Mutations in a helical minibinder against a rosid LEA-2 domain protein

The starting design was a 66-residue minibinder with an acidic N-terminal loop and two helices, modelled against a late embryogenesis abundant (LEA-2 subgroup) domain-containing protein from rosids. All structures and binding outcomes here were computed, and no affinity measurement backs them.

Target sequence: MKIKSPKFRVRSASFSDFEVGNGTSPSFNLDMDVKFGVKNTNFGHFNYEDGIVEFEYRGTRIGQVNVYEARARARSTRKVADSLELTSNGLSANSQSQLASDISSGIIPITSASKLDGKIHLMKVIKKKKFAHMNCTMEIVLATQSVQNIVCK

Starting binder: DDEDDEDEEEFERQEKLAEVFQEGMEEVYEVLKARFPGNEEALERYAAYFSELFEQAFEAVVAAQQ

This is the structural model for those sequences.
Amino acid sequence: MKIKSPKFRVRSASFSDFEVGNGTSPSFNLDMDVKFGVKNTNFGHFNYEDGIVEFEYRGTRIGQVNVYEARARARSTRKVADSLELTSNGLSANSQSQLASDISSGIIPITSASKLDGKIHLMKVIKKKKFAHMNCTMEIVLATQSVQNIVCK
Amino acid sequence: DDEDDEDEEEFERQEKLAEVFQEGMEEVYEVLKARFPGNEEALERYAAYFSELFEQAFEAVVAAQQ
């Protein structure tokens, strides 16, 4: 019998506020609505603790959001919706010049990462510690003010 | 890694079948508990065995329905 690690992924994202500047210096300040999924392929439920999802632009953290403890039922995906701000305020000079290029191209690439600590409970007697890792890449499309090409490992 | 998301819609479609199988697993657990009261080691061993059988049966039913 093999108990598998659940998968933690960004399922979709959209924006409720979309401010991108290319005047004196490149910048963004975005309010993003995101839907996450905790996919549990085991025949036992996955109880996980509070976690944090961090979003990065080229290695710099641009935002984060809390995910509260919950249960992903056996053979199901627990769906979680949340909102967060993404900001370029903390970018280094090197990342700032890369942002100018990305804005010119119309695509801003970002990544998300997280780890949920939890336990799989199988047949009420078997308990195994497992982690649900998130490692996703996605693209912010300036022309449509949307997110595309969400790929999670 | 063989658990990519290419079949996510199919995974979600199987939710009702998975609930039926979970009910069956709970019934088996109650039989095991009645047979091995207070014997956690036996319960754990047989629970692991039956969990593997239920998973195999679930996969077979899914395959037969396609």

Binder D5, E8 and E12 formed salt bridges with a basic patch made of target R9, R11, K39 and K79. Beside them, binder F11 lay against target K39, T41, R75 and S76. Farther along, both helices covered target F43 and the stretch from L122 to V125. Each variant was made from the best design so far, called the template, and compared with it.

Variant 1. E26→D shortened a helix 1 glutamate that rested against target K124. Predicted binding was essentially unchanged, and the starting design remained the template. The aspartate only grazed K124. Elsewhere, binder F50 met target M123, and binder E8 lost its hydrogen bond to target T77. Close packing at position 26 therefore seemed dispensable.

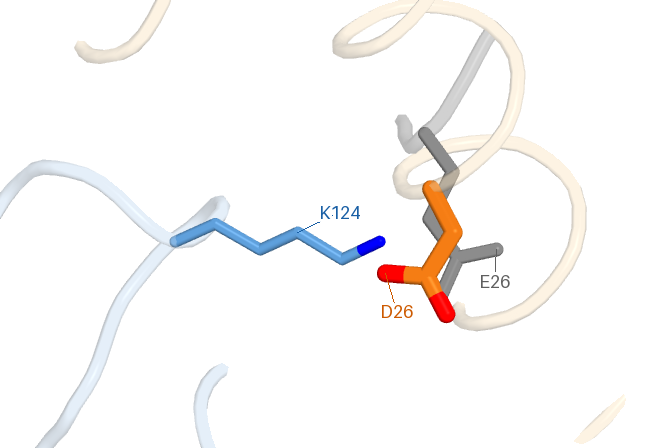
E26→D beside target K124, with the old side chain in gray, the new one in orange and target residues in blue. Only one of the repeated predictions is pictured each time, with dashes for its possible hydrogen bonds; a bond that most other predictions lack is treated as absent in the text.

Variant 2. E12→D + E15→H changed two helix 1 glutamates. E12 had formed salt bridges with target R11 and K79, while E15 had brushed target R73 and S76. The pair was expected to reduce affinity and was dropped. No reliable binding pose emerged. A shorter acid may have struggled to reach R11 and K79, but the histidine also removed a negative charge near R73, and either could be responsible.

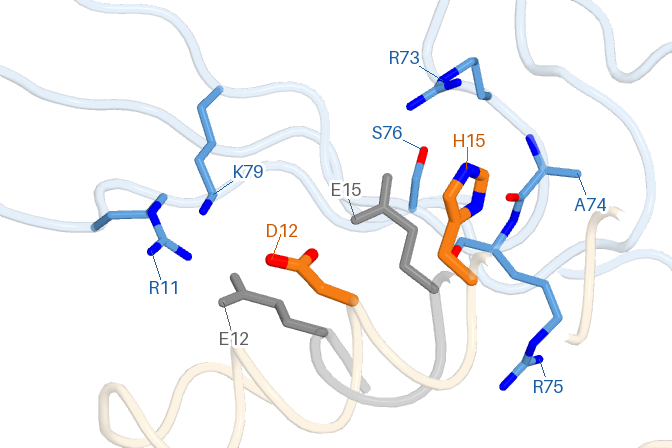
E12→D + E15→H with target R11, R73, A74, R75, S76 and K79.

Variant 3. E15→W + E52→V replaced two marginal contacts: E15 in helix 1 with target R73 and S76, and E52 in helix 2 with target M1. By the model, this variant was less likely to bind, and it was set aside. Its placement on the target was uncertain. Trading acids for hydrophobic groups may suit this basic surface poorly, although such light original contacts explained little.

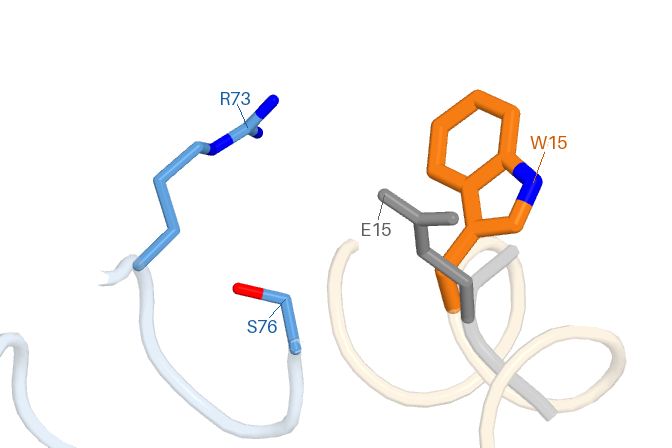
E15→W with target R73 and S76.

Variant 4. E8→Y + M25→E altered both ends of the helix 1 interface. E8 had paired with target R11 and K39 and hydrogen-bonded to T77, while M25 had lain against target F43 and M123. The mutations were predicted to weaken binding and were not kept. Y8 leaned on K39 and T77 without those polar bonds, and E25 placed a charge against F43 and M123. Binder F21 reached target F43, while binder S51 left target L122. Lost salt bridges and an acid in a nonpolar patch were both plausible costs.

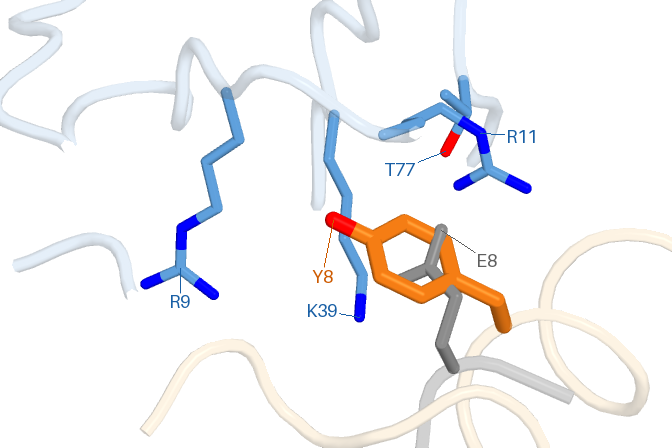
E8→Y with target R9, R11, K39 and T77.

Variant 5. Q22→I + F58→V put a beta-branched residue in each helix. Q22 had touched target A74, and F58 had packed against target F43 and R75. A large reduction in affinity was expected, so the template stood. The complex could not be modelled with confidence. Valine probably could not fill the space the ring had occupied, though the isoleucine may have contributed too.

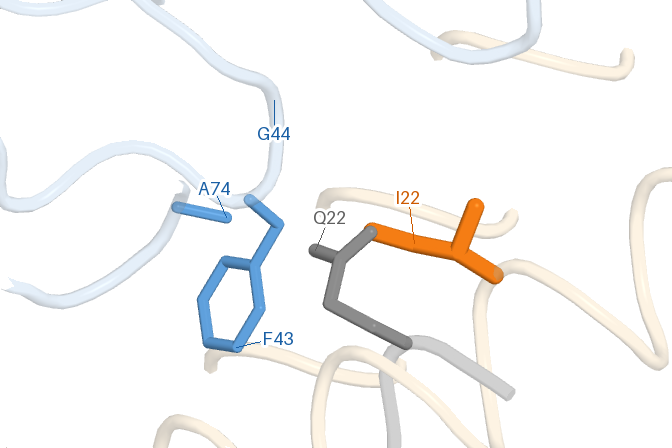
Q22→I with target F43, G44 and A74.

Variant 6. Q22→W + Y29→M enlarged the helix 1 residue next to target A74 and replaced a tyrosine spanning target M123, K124 and V125. The variant was about as likely to bind as the template, by the model, and was not adopted. W22 spread across target F43, H45 and A74, whereas M29 retained only M123. Binder V28 also left M123, and binder E8 lost its hydrogen bond to target T77. A gain at one position may have offset a loss at the other.

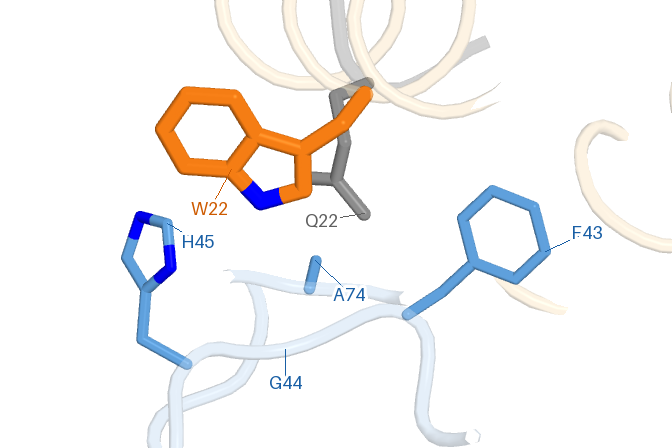
Q22→W with target F43, G44, H45 and A74.

Variant 7. E12→F + E52→F introduced aromatic rings in place of the helix 1 partner of target R11 and K79 and a helix 2 acid that skimmed target M1. Binding was predicted to weaken sharply, and both were discarded. There was no dependable pose. Phenylalanine cannot form the salt bridges of E12, which offered a likely reason consistent with variant 2, but neither variant changed that residue alone.

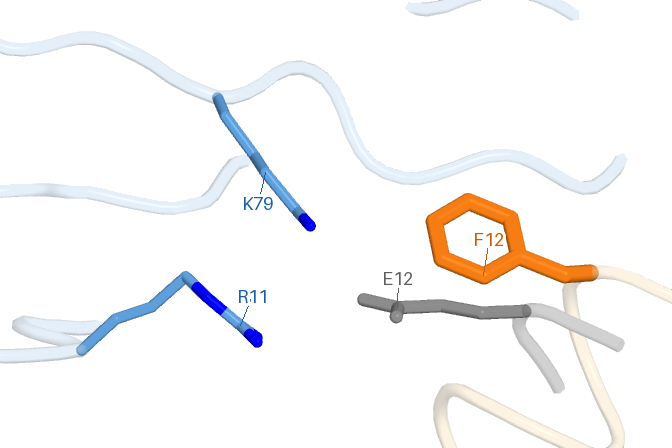
E12→F with target R11 and K79.

Variant 8. A47→F enlarged a helix 2 alanine that sat against target M123. This single mutation was expected to reduce affinity greatly and was rejected. The model found no convincing arrangement of the two chains. The alanine probably allowed the helix to approach the target loop closely, leaving too little room for a ring.

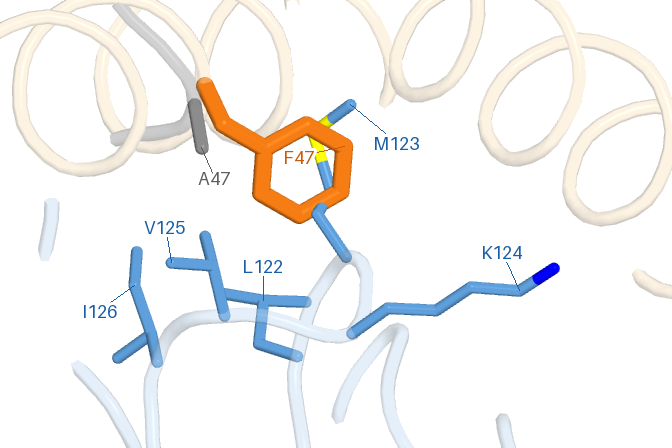
A47→F, laid onto the template's pose, with target L122, M123, K124, V125 and I126.

Variant 9. F11→I replaced the helix 1 ring nestled among target K39, T41, R75 and S76. The model made this variant far less likely to bind, and F11 stayed. No trustworthy pose was obtained. Hydrophobicity alone was apparently insufficient: a flat ring can lie along lysine and arginine side chains in a way that a branched aliphatic group cannot.

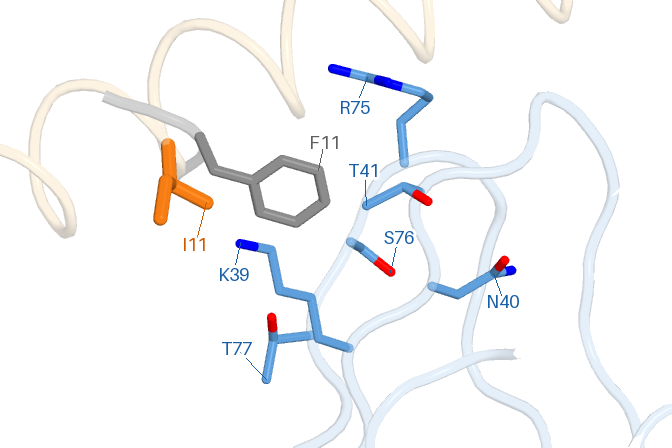
F11→I, laid onto the template's pose, with target K39, N40, T41, R75, S76 and T77.

Variant 10. F11→Q + L43→M put an amide in the same site and changed a helix 2 leucine that just reached target V125. Predicted binding was much weaker, and neither mutation was retained. The binder had no well-defined placement. Given variant 9, losing the ring was the likelier cause, although the effect of binder M43 was not separated.

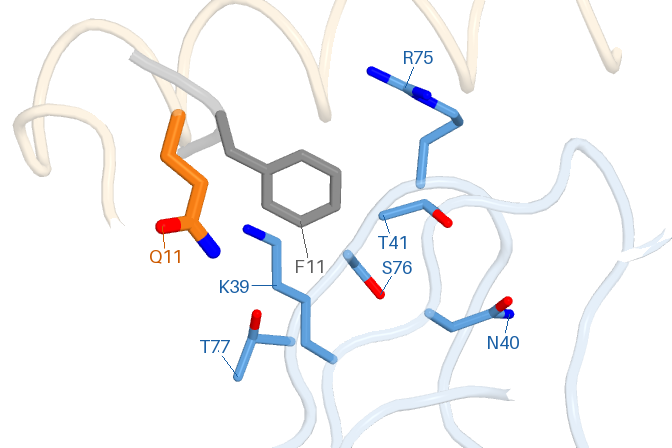
F11→Q, laid onto the template's pose, with target K39, N40, T41, R75, S76 and T77.

Variant 11. E44→D removed one methylene from a helix 2 glutamate resting on target V125. Affinity was expected to fall steeply, and the starting design remained the template. The model gave no reliable complex. Because the charge was unchanged, the loss may have reflected a shorter reach toward the valine or aspartate's poorer fit to a helix.

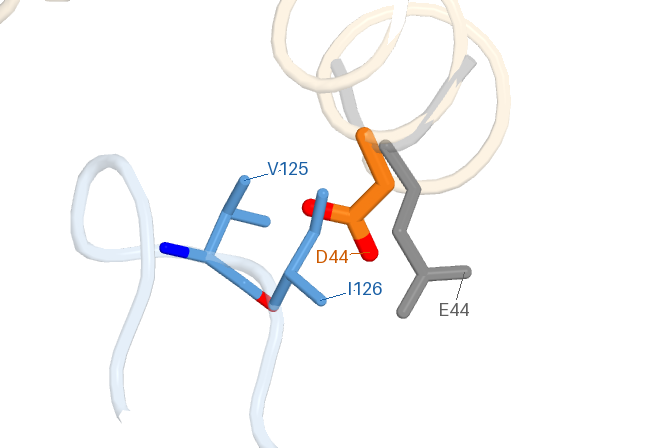
E44→D, laid onto the template's pose, with target V125 and I126.

Variant 12. Q14→R + E44→K added basic residues at a helix 1 position with no persistent target contact and at the helix 2 position against target V125. The pair was predicted to strengthen binding and became the template. R14 still made no steady contact, and K44 kept the packing on V125. New salt bridges joined binder E8 to target R9 and binder E55 to target K4, while E8 lost its hydrogen bond to target T77. Together with variant 11, this suggested that position 44 needed length more than negative charge, though the gain could not be assigned to either mutation.

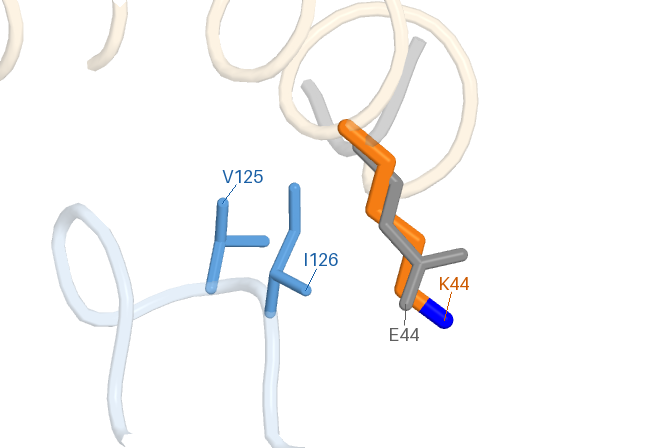
E44→K with target V125 and I126.

Variant 13. E55→K reversed the charge of a helix 2 residue that touched target F43 and now paired with target K4. The mutation was expected to enhance affinity and was carried forward. K55 stayed against F43 but gave up the salt bridge. Binder F11 gained a backbone hydrogen bond with target R75, and binder F50 settled against target M123. The binder may have seated better overall, since the local contacts did not explain the improvement.

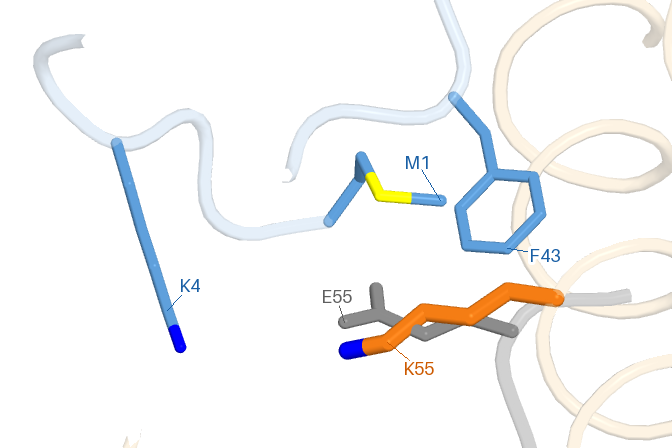
E55→K with target M1, K4 and F43.

Variant 14. E15→D + A18→E changed neighbors on helix 1. In this template, E15 lay against target S76 and hydrogen-bonded to the backbone of T77, and A18 touched target R75. The variant was much less likely to bind, by the model, and was abandoned. Its pose was unresolved. Aspartate may have fallen short of the T77 backbone, or glutamate may have crowded R75 despite their complementary charges.

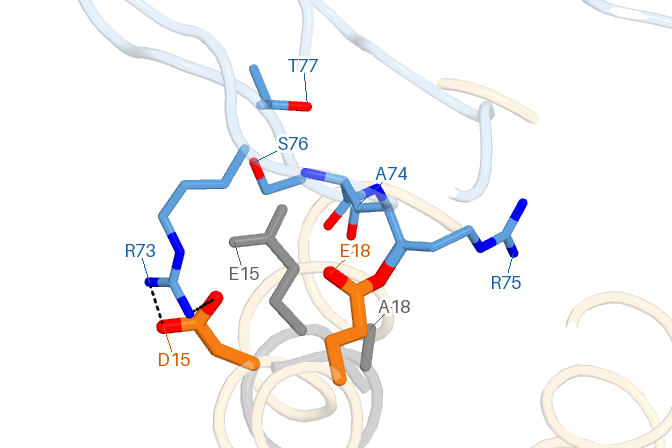
E15→D + A18→E with target R73, A74, R75, S76 and T77.

Variant 15. E19→D + E26→D shortened two helix 1 acids, the first paired with target R73 and the second resting on target K124. Binding was predicted to strengthen, and this became the template. D19 preserved the salt bridge, D26 barely reached K124, and binder K44 extended its packing to target I126. The neutral result for E26→D in variant 1 pointed toward D19, but the template had changed since then, so the credit remained uncertain.

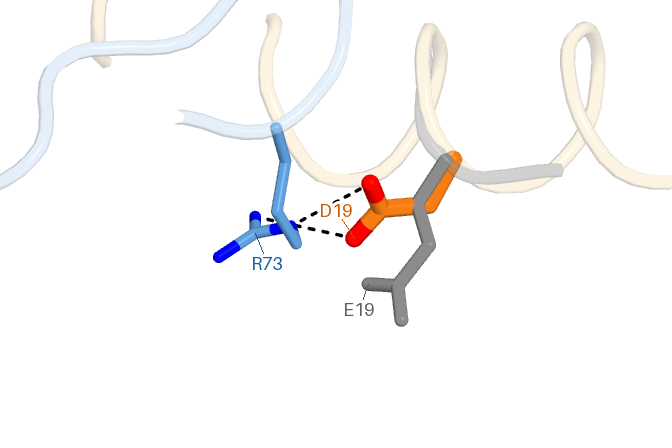
E19→D with target R73.

Variant 16. A47→L + S51→W enlarged two small helix 2 residues. A47 had been against target M123 and I126, and S51 against target L122. The pair was expected to reduce affinity substantially and was not kept. W51 touched target M1, F43, L122 and M123 and hydrogen-bonded to the F43 backbone, while L47 shifted to target V125. Binder E15 and D26 gained salt bridges to target R73 and K124, respectively. However, binder M25 lost target F43 and M123, and binder F11 lost its backbone hydrogen bond. The added bulk probably displaced existing packing, in keeping with variant 8.

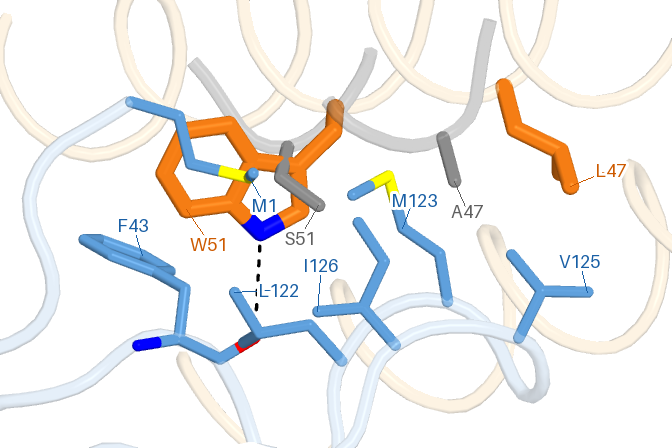
A47→L + S51→W with target M1, F43, L122, M123, V125 and I126.

Variant 17. F50→Y + S51→T added a hydroxyl to the helix 2 ring on target M123 and a methyl to the serine on target L122. By the model, the variant was more likely to bind, and it replaced the template. Both residues kept their partners, although binder M25 no longer touched target F43. Threonine may have fitted the leucine more snugly, or tyrosine may have suited a partly exposed site; the contacts did not distinguish these explanations.

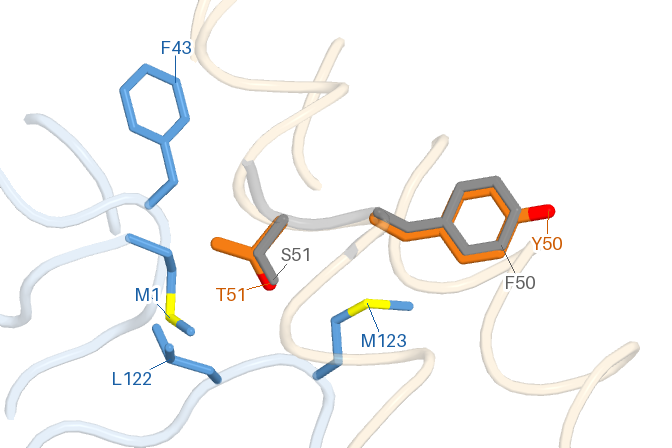
F50→Y + S51→T with target M1, F43, L122 and M123.

Variant 18. F11→L + L32→F swapped residue types along helix 1. F11 had packed among target K39, T41, R75 and S76, with its backbone hydrogen bond to R75, and L32 had grazed target M123. A large drop in affinity was predicted, and the template was unchanged. No credible pose resulted. Leucine probably failed to replace the ring, as isoleucine had, though F32 could have added to the loss.

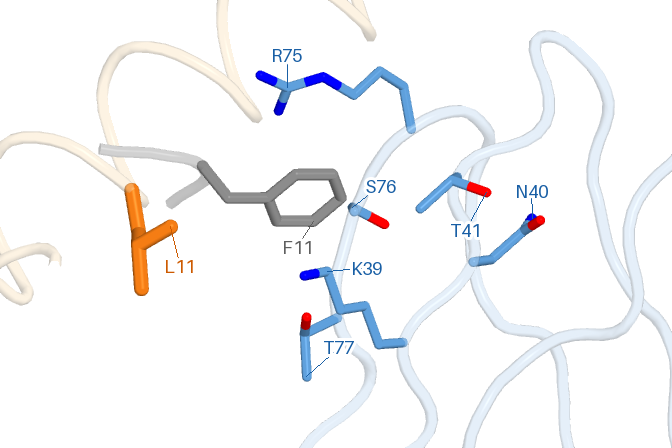
F11→L, laid onto the template's pose, with target K39, N40, T41, R75, S76 and T77.

Variant 19. F11→D placed an acid where the ring had lain between target K39 and R75. It was predicted to weaken binding severely and was rejected. D11 held no steady contact with the target. Binder E8 also lost its packing and salt bridge with target K39, and binder E3 lost its salt bridge with target K4. Even among basic residues, charge apparently could not substitute for aromatic packing, which may also have positioned the neighboring acids.

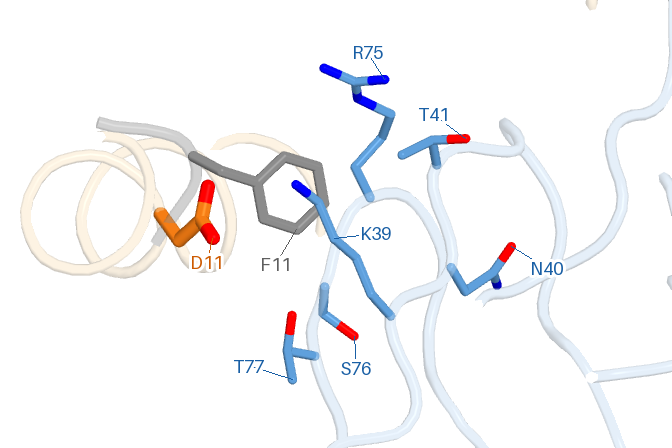
F11→D with target K39, N40, T41, R75, S76 and T77.

The best design was variant 17, carrying Q14→R + E19→D + E26→D + E44→K + F50→Y + S51→T + E55→K. Its interface was modelled with confidence, and it was predicted to bind far more strongly than the starting design.

Final binder: DDEDDEDEEEFERREKLADVFQEGMDEVYEVLKARFPGNEEALKRYAAYYTELFKQAFEAVVAAQQ

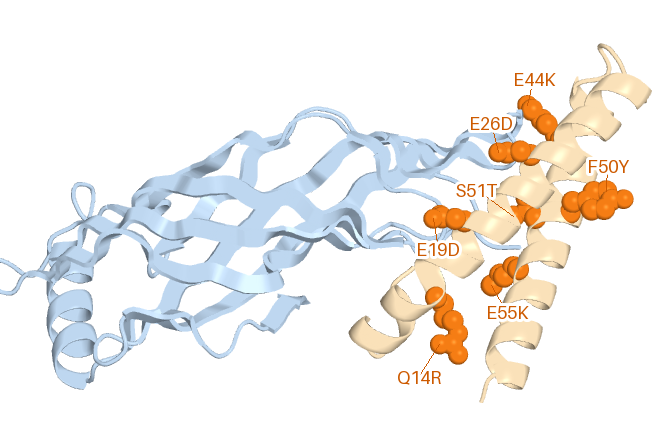
The final complex, with the target in pale blue, the binder in pale orange and side chains that differ from the start as orange spheres.

Against this target, the predictions favored an aromatic anchor surrounded by acids. Binder F11, among target K39, T41, R75 and S76, tolerated none of the aliphatic, polar or acidic replacements tried. Around it, the binder's acidic loop paired with target K2, K4, R9 and R75, binder E8 with target R9 and K39, binder E12 with target R11 and K79, and binder D19 with target R73. Glutamate was favored at binder positions 8, 12 and 15, although these were only changed in pairs of mutations.

On the nonpolar patch, the predictions favored a close fit. Binder M25, V28, Y29 and Y50 covered target M123, and binder F58 lay against target F43 and R75. Binder position 47 suited alanine, and position 51 a small residue such as threonine. Long side chains suited binder positions 44 and 55, where lysine packed on target V125 and I126 and on target F43, respectively. The clearest things to avoid were removing the ring at binder position 11, adding bulk at 47 and shortening 44 to aspartate. Paired mutations also cautioned against a charge at binder position 25, a larger residue at 18 and a smaller one at 58.